# Reading an antibody interface with a DsrE/DsrF family protein

The starting design is an antibody Fv whose loops rest across strands, loops and a helix of its target, an intracellular sulfur oxidation DsrE/DsrF family protein from Alcaligenes. All structures and outcomes here are computed predictions, so experiments might show otherwise.

Target: MSTRVLLHAPTPDALERARSNARNLLKDIPDAQIRIIVNAQAVKTCIQGAEDECDTYTYLCPNTLRNQALQAPERFQTLGQGAITALVQLQAENWLYIRA

Starting design: VH: QVQLVESGGGVVRPGRSLRLSCAASGFTFKFKAMNWVRQAPGKGLEWVAYISFNGRVKYYRDSVKGRFTISRDDSKNTLYLQMNSLRTEDTAVYYCARQPPRSTDPKNGENFRIVWGLGTTVTVSS VL: DIVMTQSPLSLSVTPGEPASISCRSSQSVYKFLGHDYLDWYLQKPGHSPQLLIYLVSNRASGVPDRFSGSGSGTEYTLKISRVEAEDVGVYYCMQDDDFLLTFGQGTKLEIK

A model of the two together, with the target as the first chain:
Amino acid sequence: MSTRVLLHAPTPDALERARSNARNLLKDIPDAQIRIIVNAQAVKTCIQGAEDECDTYTYLCPNTLRNQALQAPERFQTLGQGAITALVQLQAENWLYIRA
Amino acid sequence: QVQLVESGGGVVRPGRSLRLSCAASGFTFKFKAMNWVRQAPGKGLEWVAYISFNGRVKYYRDSVKGRFTISRDDSKNTLYLQMNSLRTEDTAVYYCARQPPRSTDPKNGENFRIVWGLGTTVTVSS
Amino acid sequence: DIVMTQSPLSLSVTPGEPASISCRSSQSVYKFLGHDYLDWYLQKPGHSPQLLIYLVSNRASGVPDRFSGSGSGTEYTLKISRVEAEDVGVYYCMQDDDFLLTFGQGTKLEIK
Repeated sequence: MSTRVLLHAPTPDALERARSNARNLLKDIPDAQIRIIVNAQAVKTCIQGAEDECDTYTYLCPNTLRNQALQAPERFQTLGQGAITALVQLQAENWLYIRA
Repeated sequence: QVQLVESGGGVVRPGRSLRLSCAASGFTFKFKAMNWVRQAPGKGLEWVAYISFNGRVKYYRDSVKGRFTISRDDSKNTLYLQMNSLRTEDTAVYYCARQPPRSTDPKNGENFRIVWGLGTTVTVSS
Repeated sequence: DIVMTQSPLSLSVTPGEPASISCRSSQSVYKFLGHDYLDWYLQKPGHSPQLLIYLVSNRASGVPDRFSGSGSGTEYTLKISRVEAEDVGVYYCMQDDDFLLTFGQGTKLEIK
């Protein structure tokens, strides 16, 4: 079974650490399933920043997008529920949680 | 405007090689995992090979392992399939296929859609 | 490796009558946030496959409501309440496990 990891990024600094952690983890475990979960202040930074290779597995909180009137570029994924709810449910589905 | 166009198919004898190309446009190719899927005449869809977005993870169906190599060139937005030691059972239409996004929002079905190319025909016969 | 087994492999249906296609997996289908990643595709003659149903039961855009999907775990069903001539083609169930796409054998639907 592949390793399942959540990297939670609620701040701009956490977003940068999550990206670095994801790249390092994929170097060590190339078939790890990684989800970067972005909410709060990190959402705007994520969307307005430069493209990153991690974007394809980066999930943006829909509540934050709606509250800030932002639209996620196609390269990102959006959650079907709020980020905290998704994080709780995913941990119950045996995803490892790491606050970046 | 999302489009995948395969080329490089043809008729070859068993034991020969072919290289398939798939030109991608209308999306950011370097962020997407890609697949080759084939369909023999009158048969079902059969997954052939997978390559991750960064090219570090590759998987092959057992019957092609060691003979086929999937690769990508992100600077050219192109996916490749090198097919060596071709056999008559490799005869098929080969599709380039973009891995669906990993959305959790069921409200938009486009987030779950495989994007298929037009296909290119490979015929291996004596 | 997961194996997807469809039944029947061929159907011949009188227009206006229902049809049912079964898909059984050799192990539990990939699940993410409570959703089973089990989809149905229709390949019409001469065309590439088109998404019909995603996440077990959600119809893709433009798919008529006579199509419905159900199931969980290892058993899934596609139903067509009233078959029409435009429904002719080969139906595939497919699992997406975050890496691999695994197709069933296909079920060919024809009109009597």

Numbering is sequential along each chain. Antibody residues are marked VH or VL, and unmarked residues belong to the target.

VH Phe31 lies against the acidic loop of Glu51, Asp52 and Glu53. VL Phe32 meets Arg35, Tyr59, Leu90 and Trp95, while VL Leu33 leans on the helix around Leu90. Arg35 also contacts VH Arg102 and VL Asp98.

## 1. VH D105N, N108Q and F112K

What happens when three loosely engaged CDR-H3 residues change? VH Asp105 only grazes Thr78, Leu79 and Gly80, and the other two have no lasting contact.

The mutant is predicted to bind far more tightly and becomes the parent sequence. VH Gln108 hydrogen-bonds to the backbone of Phe76 and Thr78, and VH Lys112 to that of Glu74. Long polar side chains probably suit this exposed backbone, though the mutations share the credit.

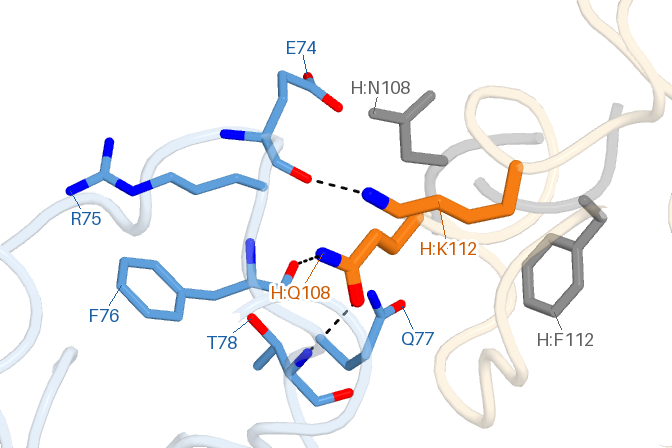
VH N108Q and F112K beside target residues Glu74 to Thr78, with the old binder laid onto the new pose, old side chains gray, new ones orange and the target blue. In every panel, a dashed line is a polar contact in that particular model; a bond that most other predictions lack is treated as absent in the text.

## 2. VH R56Y and K112T, VL G34Q

VH Arg56 rests on Lys27, VH Lys112 bonds to the Glu74 backbone, and VL Gly34 brushes Glu93. How do tyrosine, threonine and glutamine fare in their places?

The predicted effect is strongly negative. No reliable pose emerges to explain it, although threonine may be too short to replace the lysine.

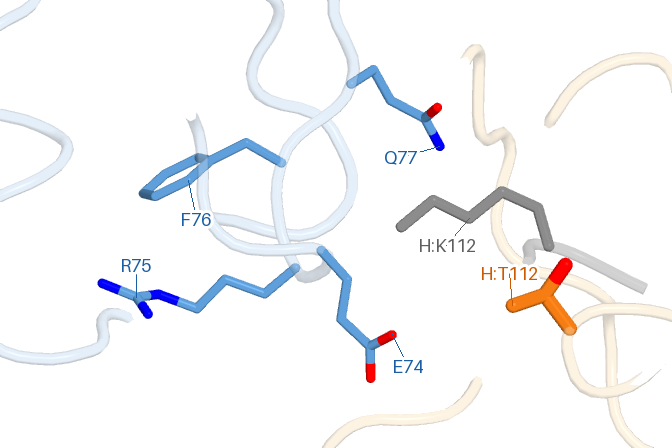
VH K112T near target Glu74, Arg75, Phe76 and Gln77.

## 3. VH F31G, F53H and R102P

VH Phe31 covers the acidic loop, VH Phe53 touches Leu26 and Glu53, and VH Arg102 sits against the like-charged Arg35. What follows from replacing all three?

The combination is predicted to be very harmful. VH His53 meets Thr56 and Tyr57, and VH Pro102 keeps a backbone bond to Tyr59. VH Gly31 bonds to Thr56 but has no side chain to cover the acidic loop, a plausible source of the loss.

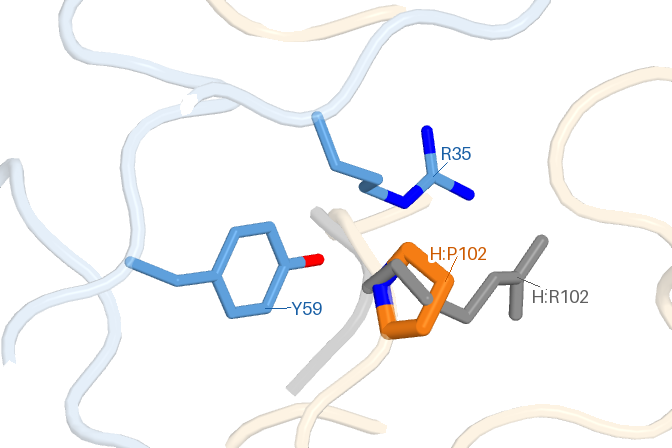
VH R102P beside target Arg35 and Tyr59.

## 4. VH R102P, VL D98E

What if that proline comes instead with a longer acid in place of VL Asp98, which touches Gln33 and pairs with Arg35?

This is predicted to stabilize the complex, and both mutations are kept. VH Pro102 retains the Tyr59 bond while removing a positive charge beside Arg35. VL Glu98 keeps the salt bridge and adds a hydrogen bond to Gln33. Either change could account for the gain.

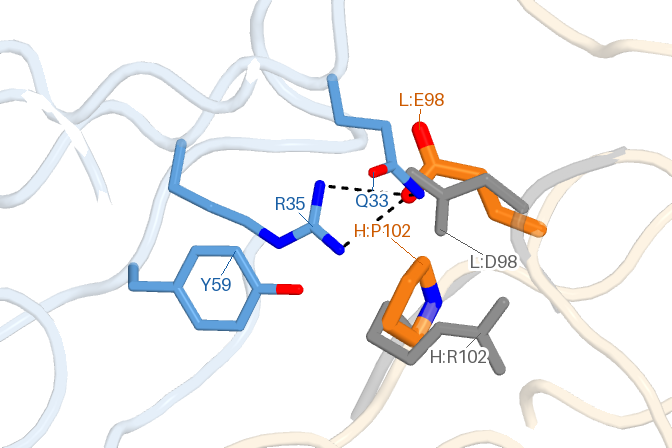
VH R102P and VL D98E with target Gln33, Arg35 and Tyr59.

## 5. VH S52N and F53L, VL E98D

VH Ser52 has no steady partner, VH Phe53 lies on Leu26 and Glu53, and VL Glu98 holds Gln33 and Arg35. How does altering CDR-H2 while shortening the acid play out?

The mutant is predicted to bind much more weakly. VH Leu53 only skims Glu53 and Thr56, and VL Asp98 keeps Arg35 but loses Gln33. Reduced contact at both sites may be responsible.

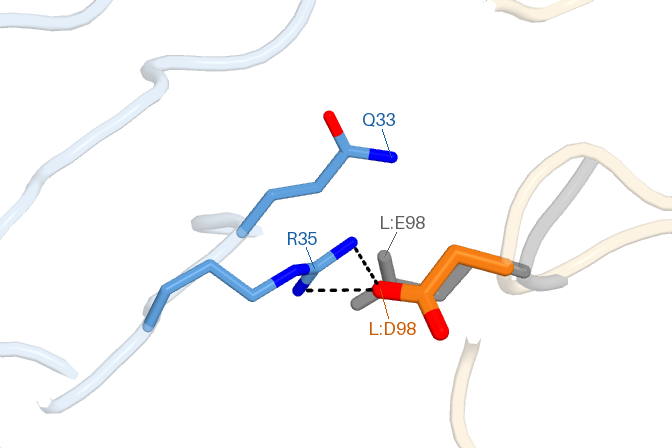
VL E98D near target Gln33 and Arg35.

## 6. VH T28A and F31H, VL L33I

VH Thr28 hydrogen-bonds to Glu51, VH Phe31 lies on the same loop, and VL Leu33 touches Ala86 and Leu90. What do these substitutions do at the two patches?

They are predicted to be highly deleterious. The pose is too uncertain to show why, though alanine necessarily gives up threonine's hydroxyl.

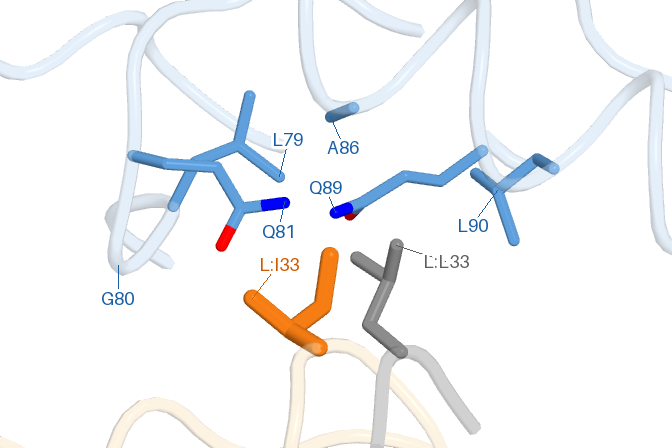
VL L33I, laid onto the earlier design's pose, near target residues including Ala86, Gln89 and Leu90.

## 7. VL Y37L

Does it matter if VL Tyr37, a CDR-L1 residue without steady target contact, becomes leucine?

The mutation is predicted to be neutral, so the parent sequence stays. Leucine makes no lasting contact either, suggesting that the ring is dispensable.

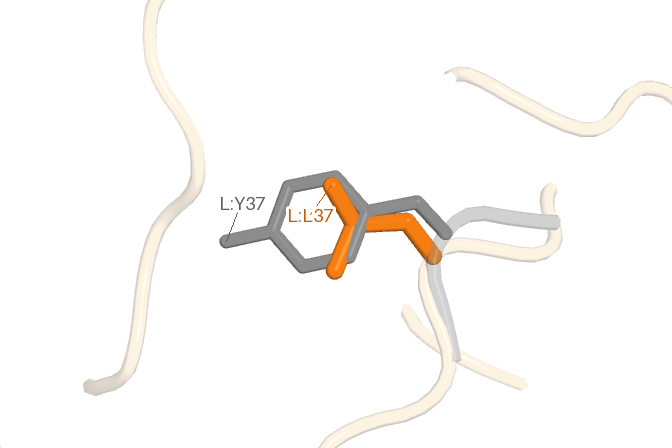
VL Y37L, with no target residue close enough to draw.

## 8. VH P100D, VL K31I and Y37L

What if the same leucine accompanies replacements of VH Pro100 and VL Lys31, which also lack steady contacts?

The predicted effect is positive, and all three enter the parent sequence. VH Asp100 just reaches Thr56 and Gln77, and VL Ile31 brushes Glu93. Elsewhere, VH Phe53 gains Tyr57 and VH Asn105 bonds to the Leu79 backbone, so the benefit may come indirectly from loops settling differently.

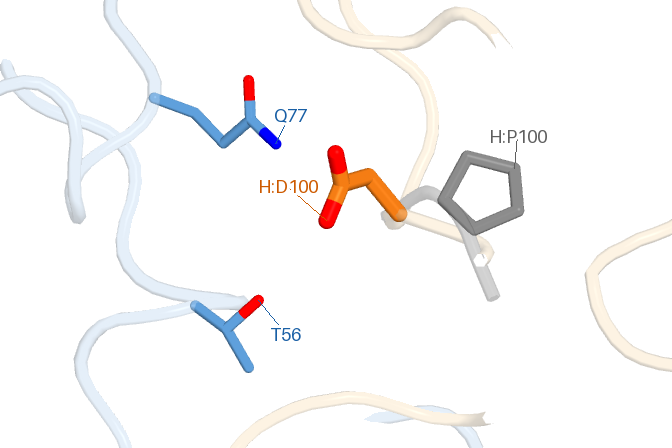
VH P100D near target Thr56 and Gln77.

## 9. VH P101Y, VL I31N

VH Pro101 lightly touches Arg35, Thr56, Tyr57, Tyr59 and Gln77, while VL Ile31 grazes Glu93. What comes of an aromatic ring at the first site and an amide at the second?

Together they are predicted to be harmless but no help, and are not adopted. VH Tyr101 lies against Arg35, Thr56, Tyr57 and Gln77, while VL Asn31 stays marginal. The contacts do not explain why fuller packing brings no gain.

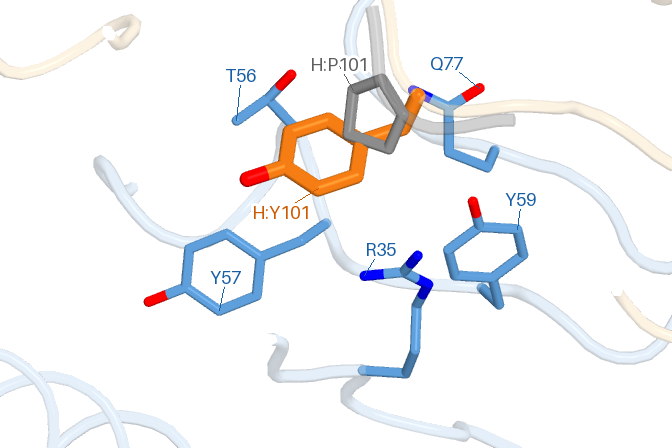
VH P101Y among target Arg35, Thr56, Tyr57, Tyr59 and Gln77.

## 10. VH N105D and E110P, VL I31K

VH Asn105 runs along Thr78 to Gly80 and bonds to the Leu79 backbone, VH Glu110 has no steady partner, and VL Ile31 skims Glu93. How do two reversions and a proline compare?

Predicted binding is about the same, leaving the parent sequence in place. VH Asp105 keeps only Thr78, but VH Thr104 gains a bond to the Gly80 backbone, which may compensate.

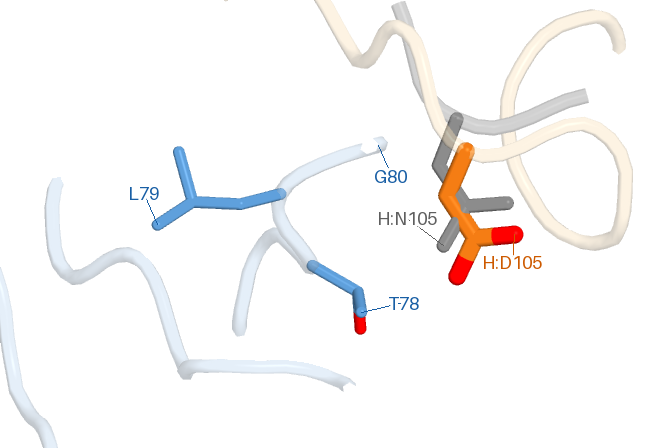
VH N105D beside target Thr78, Leu79 and Gly80.

## 11. VH P101Y

What does tyrosine do on its own in place of the loosely seated VH Pro101?

It is predicted to be beneficial and is carried forward. The ring again contacts Arg35, Thr56, Tyr57 and Gln77, probably filling space that proline leaves open. VH Thr28 now bonds to Glu74, and VH Arg56 pairs with Glu53. The comparison suggests that VL I31N offsets this benefit in mutant 9.

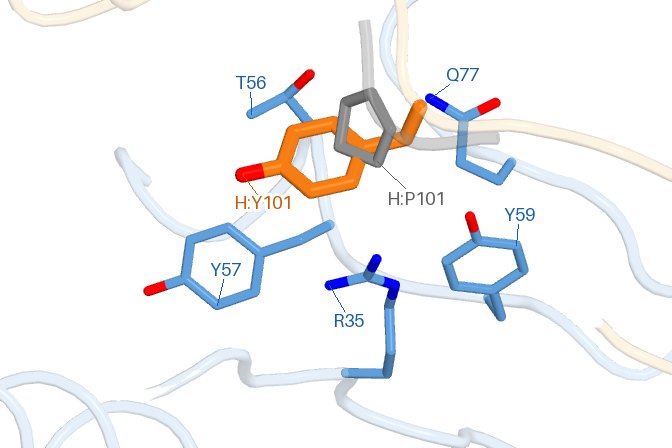
VH P101Y with target Arg35, Thr56, Tyr57, Tyr59 and Gln77.

## 12. VH D100A, P102D and T104L

VH Asp100 bonds to Gln77 but sits near the like-charged Glu74, VH Pro102 bonds through its backbone to Tyr59, and VH Thr104 grazes Gly80 and Gln81. What if the acid moves along the loop and a leucine is added?

This is predicted to destabilize the complex greatly. VH Asp102 forms a salt bridge with Arg35, but VH Ala100 loses Gln77, VH Leu104 adds little, and CDR-H1 and CDR-H2 lose contacts. The new charge pair apparently cannot repay those losses.

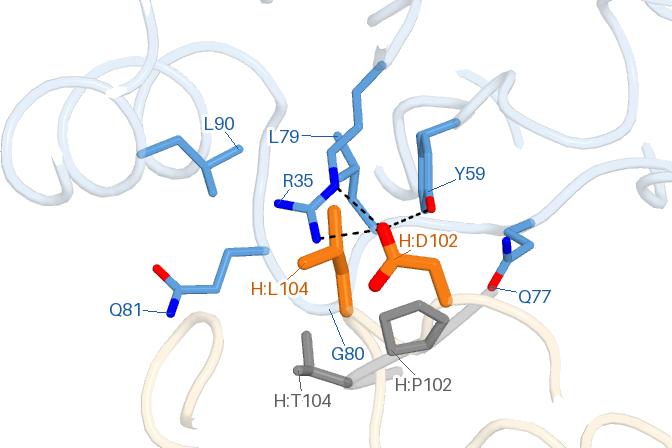
VH P102D and T104L near target residues including Arg35, Tyr59, Gly80 and Gln81.

## 13. VH K112D, VL I31V and E98L

VH Lys112 now bonds to Gln77 and the backbone of Glu74 and Phe76. VL Ile31 brushes Glu93, and VL Glu98 contacts Ser2 and Gln33. What happens when one charge is reversed, the isoleucine trimmed and the other charge removed?

Much weaker binding is predicted. VH Asp112 and VL Leu98 make only faint contacts, and VL Val31 remains peripheral. Aspartate cannot donate hydrogen bonds to backbone carbonyls, which likely contributes.

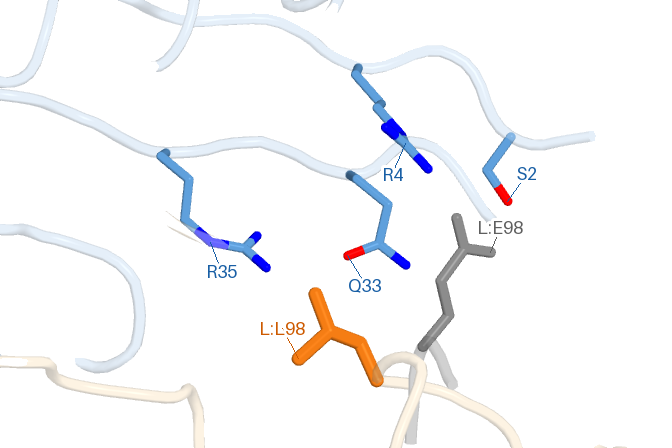
VL E98L near target Ser2, Arg4, Gln33 and Arg35.

## 14. VH F53R, Y101P and I114D

VH Phe53 and VH Tyr101 both lie against Thr56 and Tyr57, the former also touching Glu53, while VH Ile114 has no steady contact. How do two new charges and a restored proline fare?

The mutations are predicted to be very harmful. VH Arg53 forms no salt bridge with Glu53, VH Pro101 keeps only Tyr57, and VH Asp114 finds no partner. Lost aromatic packing is a likely cause.

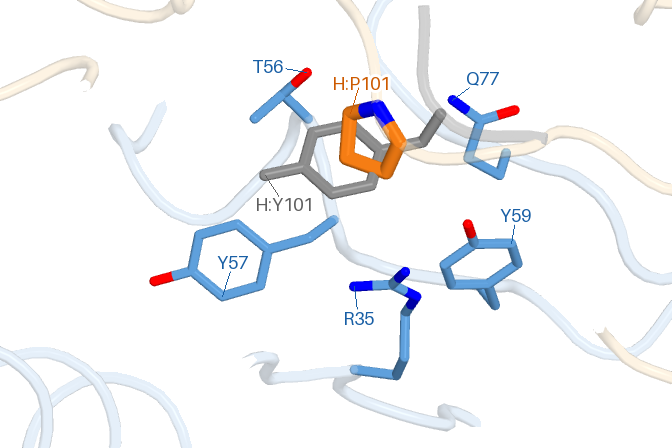
VH Y101P among target Arg35, Thr56, Tyr57, Tyr59 and Gln77.

## 15. VH F27W, R56Y and S103Y

VH Phe27 grazes Glu74, VH Arg56 pairs with Glu53, and VH Ser103 bonds to the Thr78 backbone. What do large aromatics do here?

The predicted effect is negative. VH Tyr56 rests on Leu26 and Lys27, VH Tyr103 merely skims Gln77, and VH Trp27 makes no lasting contact. The new packing seems worth less than the polar interactions it replaces.

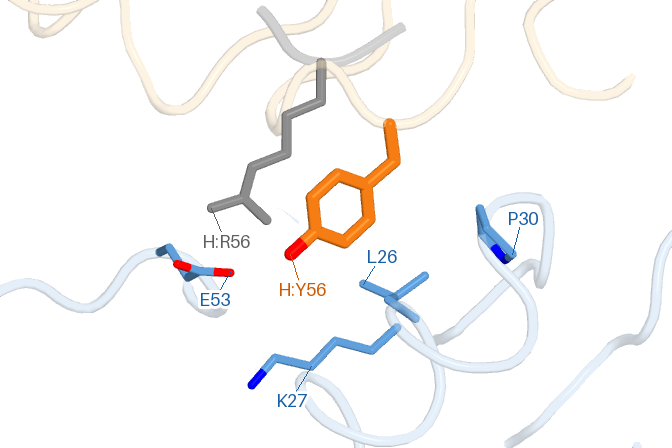
VH R56Y near target Leu26, Lys27, Pro30 and Glu53.

## 16. VH Y101P and K112N, VL F32L

VH Tyr101 and VL Phe32 both touch Arg35, the latter also meeting Tyr59, Leu90 and Trp95, while VH Lys112 holds the Glu74 loop. What if all three become smaller?

The change is predicted to be strongly deleterious. VH Pro101 sits loosely, VH Asn112 disengages, and VL Leu32 keeps only Trp95. Each probably lacks the necessary reach, but their effects cannot be separated.

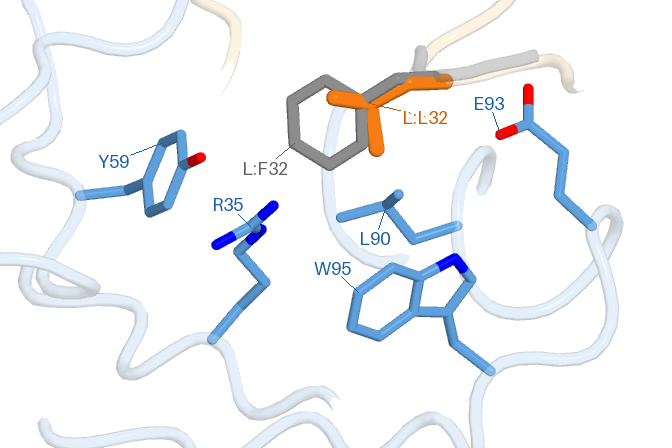
VL F32L beside target Arg35, Tyr59, Leu90, Glu93 and Trp95.

## 17. VH K112H

How does histidine compare with VH Lys112, which bonds to Glu74, Phe76 and Gln77?

The mutant is predicted to bind more weakly. VH His112 keeps Gln77 but loses the bonds to the target backbone, suggesting that lysine's length and charged tip matter.

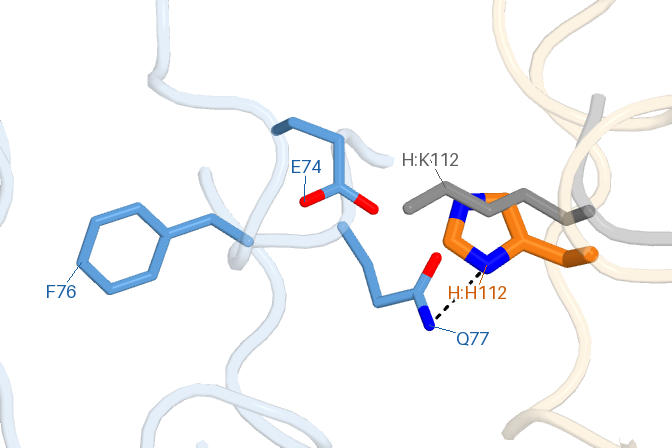
VH K112H near target Glu74, Phe76 and Gln77.

## What the predictions favor

The best design is mutant 11, predicted to bind far more tightly than the start, with a confidently modelled interface. It carries VH P100D, P101Y, R102P, D105N, N108Q and F112K, plus VL K31I, Y37L and D98E.

Final design: VH: QVQLVESGGGVVRPGRSLRLSCAASGFTFKFKAMNWVRQAPGKGLEWVAYISFNGRVKYYRDSVKGRFTISRDDSKNTLYLQMNSLRTEDTAVYYCARQDYPSTNPKQGENKRIVWGLGTTVTVSS VL: DIVMTQSPLSLSVTPGEPASISCRSSQSVYIFLGHDLLDWYLQKPGHSPQLLIYLVSNRASGVPDRFSGSGSGTEYTLKISRVEAEDVGVYYCMQDDEFLLTFGQGTKLEIK

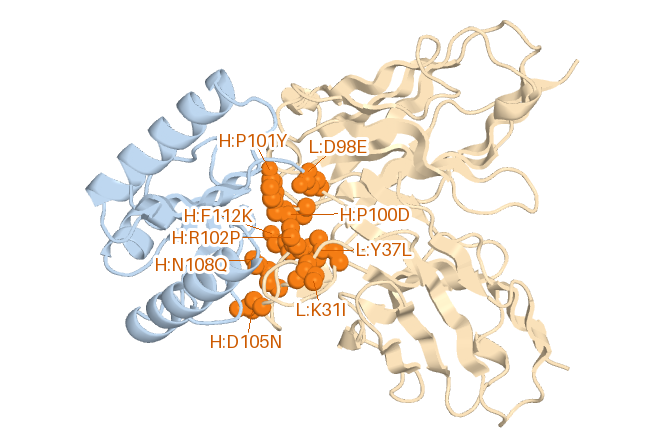
The whole final complex, with the target pale blue, the binder pale orange and side chains that differ from the start as orange spheres.

The predictions favor aromatic rings at VH 31 on the acidic loop, at VH 53 and VH 101 around Thr56 and Tyr57, and at VL 32 against Tyr59 and Trp95, with VL Leu33 on the helix. Along the backbone from Glu74 to Thr78 they favor hydrogen-bond donors: long ones at VH Gln108 and VH Lys112, and a small one at VH Ser103. Near Arg35 and Gln33, the preferred pairing is an uncharged VH Pro102 with VL Glu98. Single mutations support VH Tyr101 and VH Lys112, while the other preferences are inferred from combinations.

The predictions disfavor shrinking the aromatic anchors, shortening VH Lys112 or reversing its charge, and giving up established polar contacts for bulk or one new salt bridge.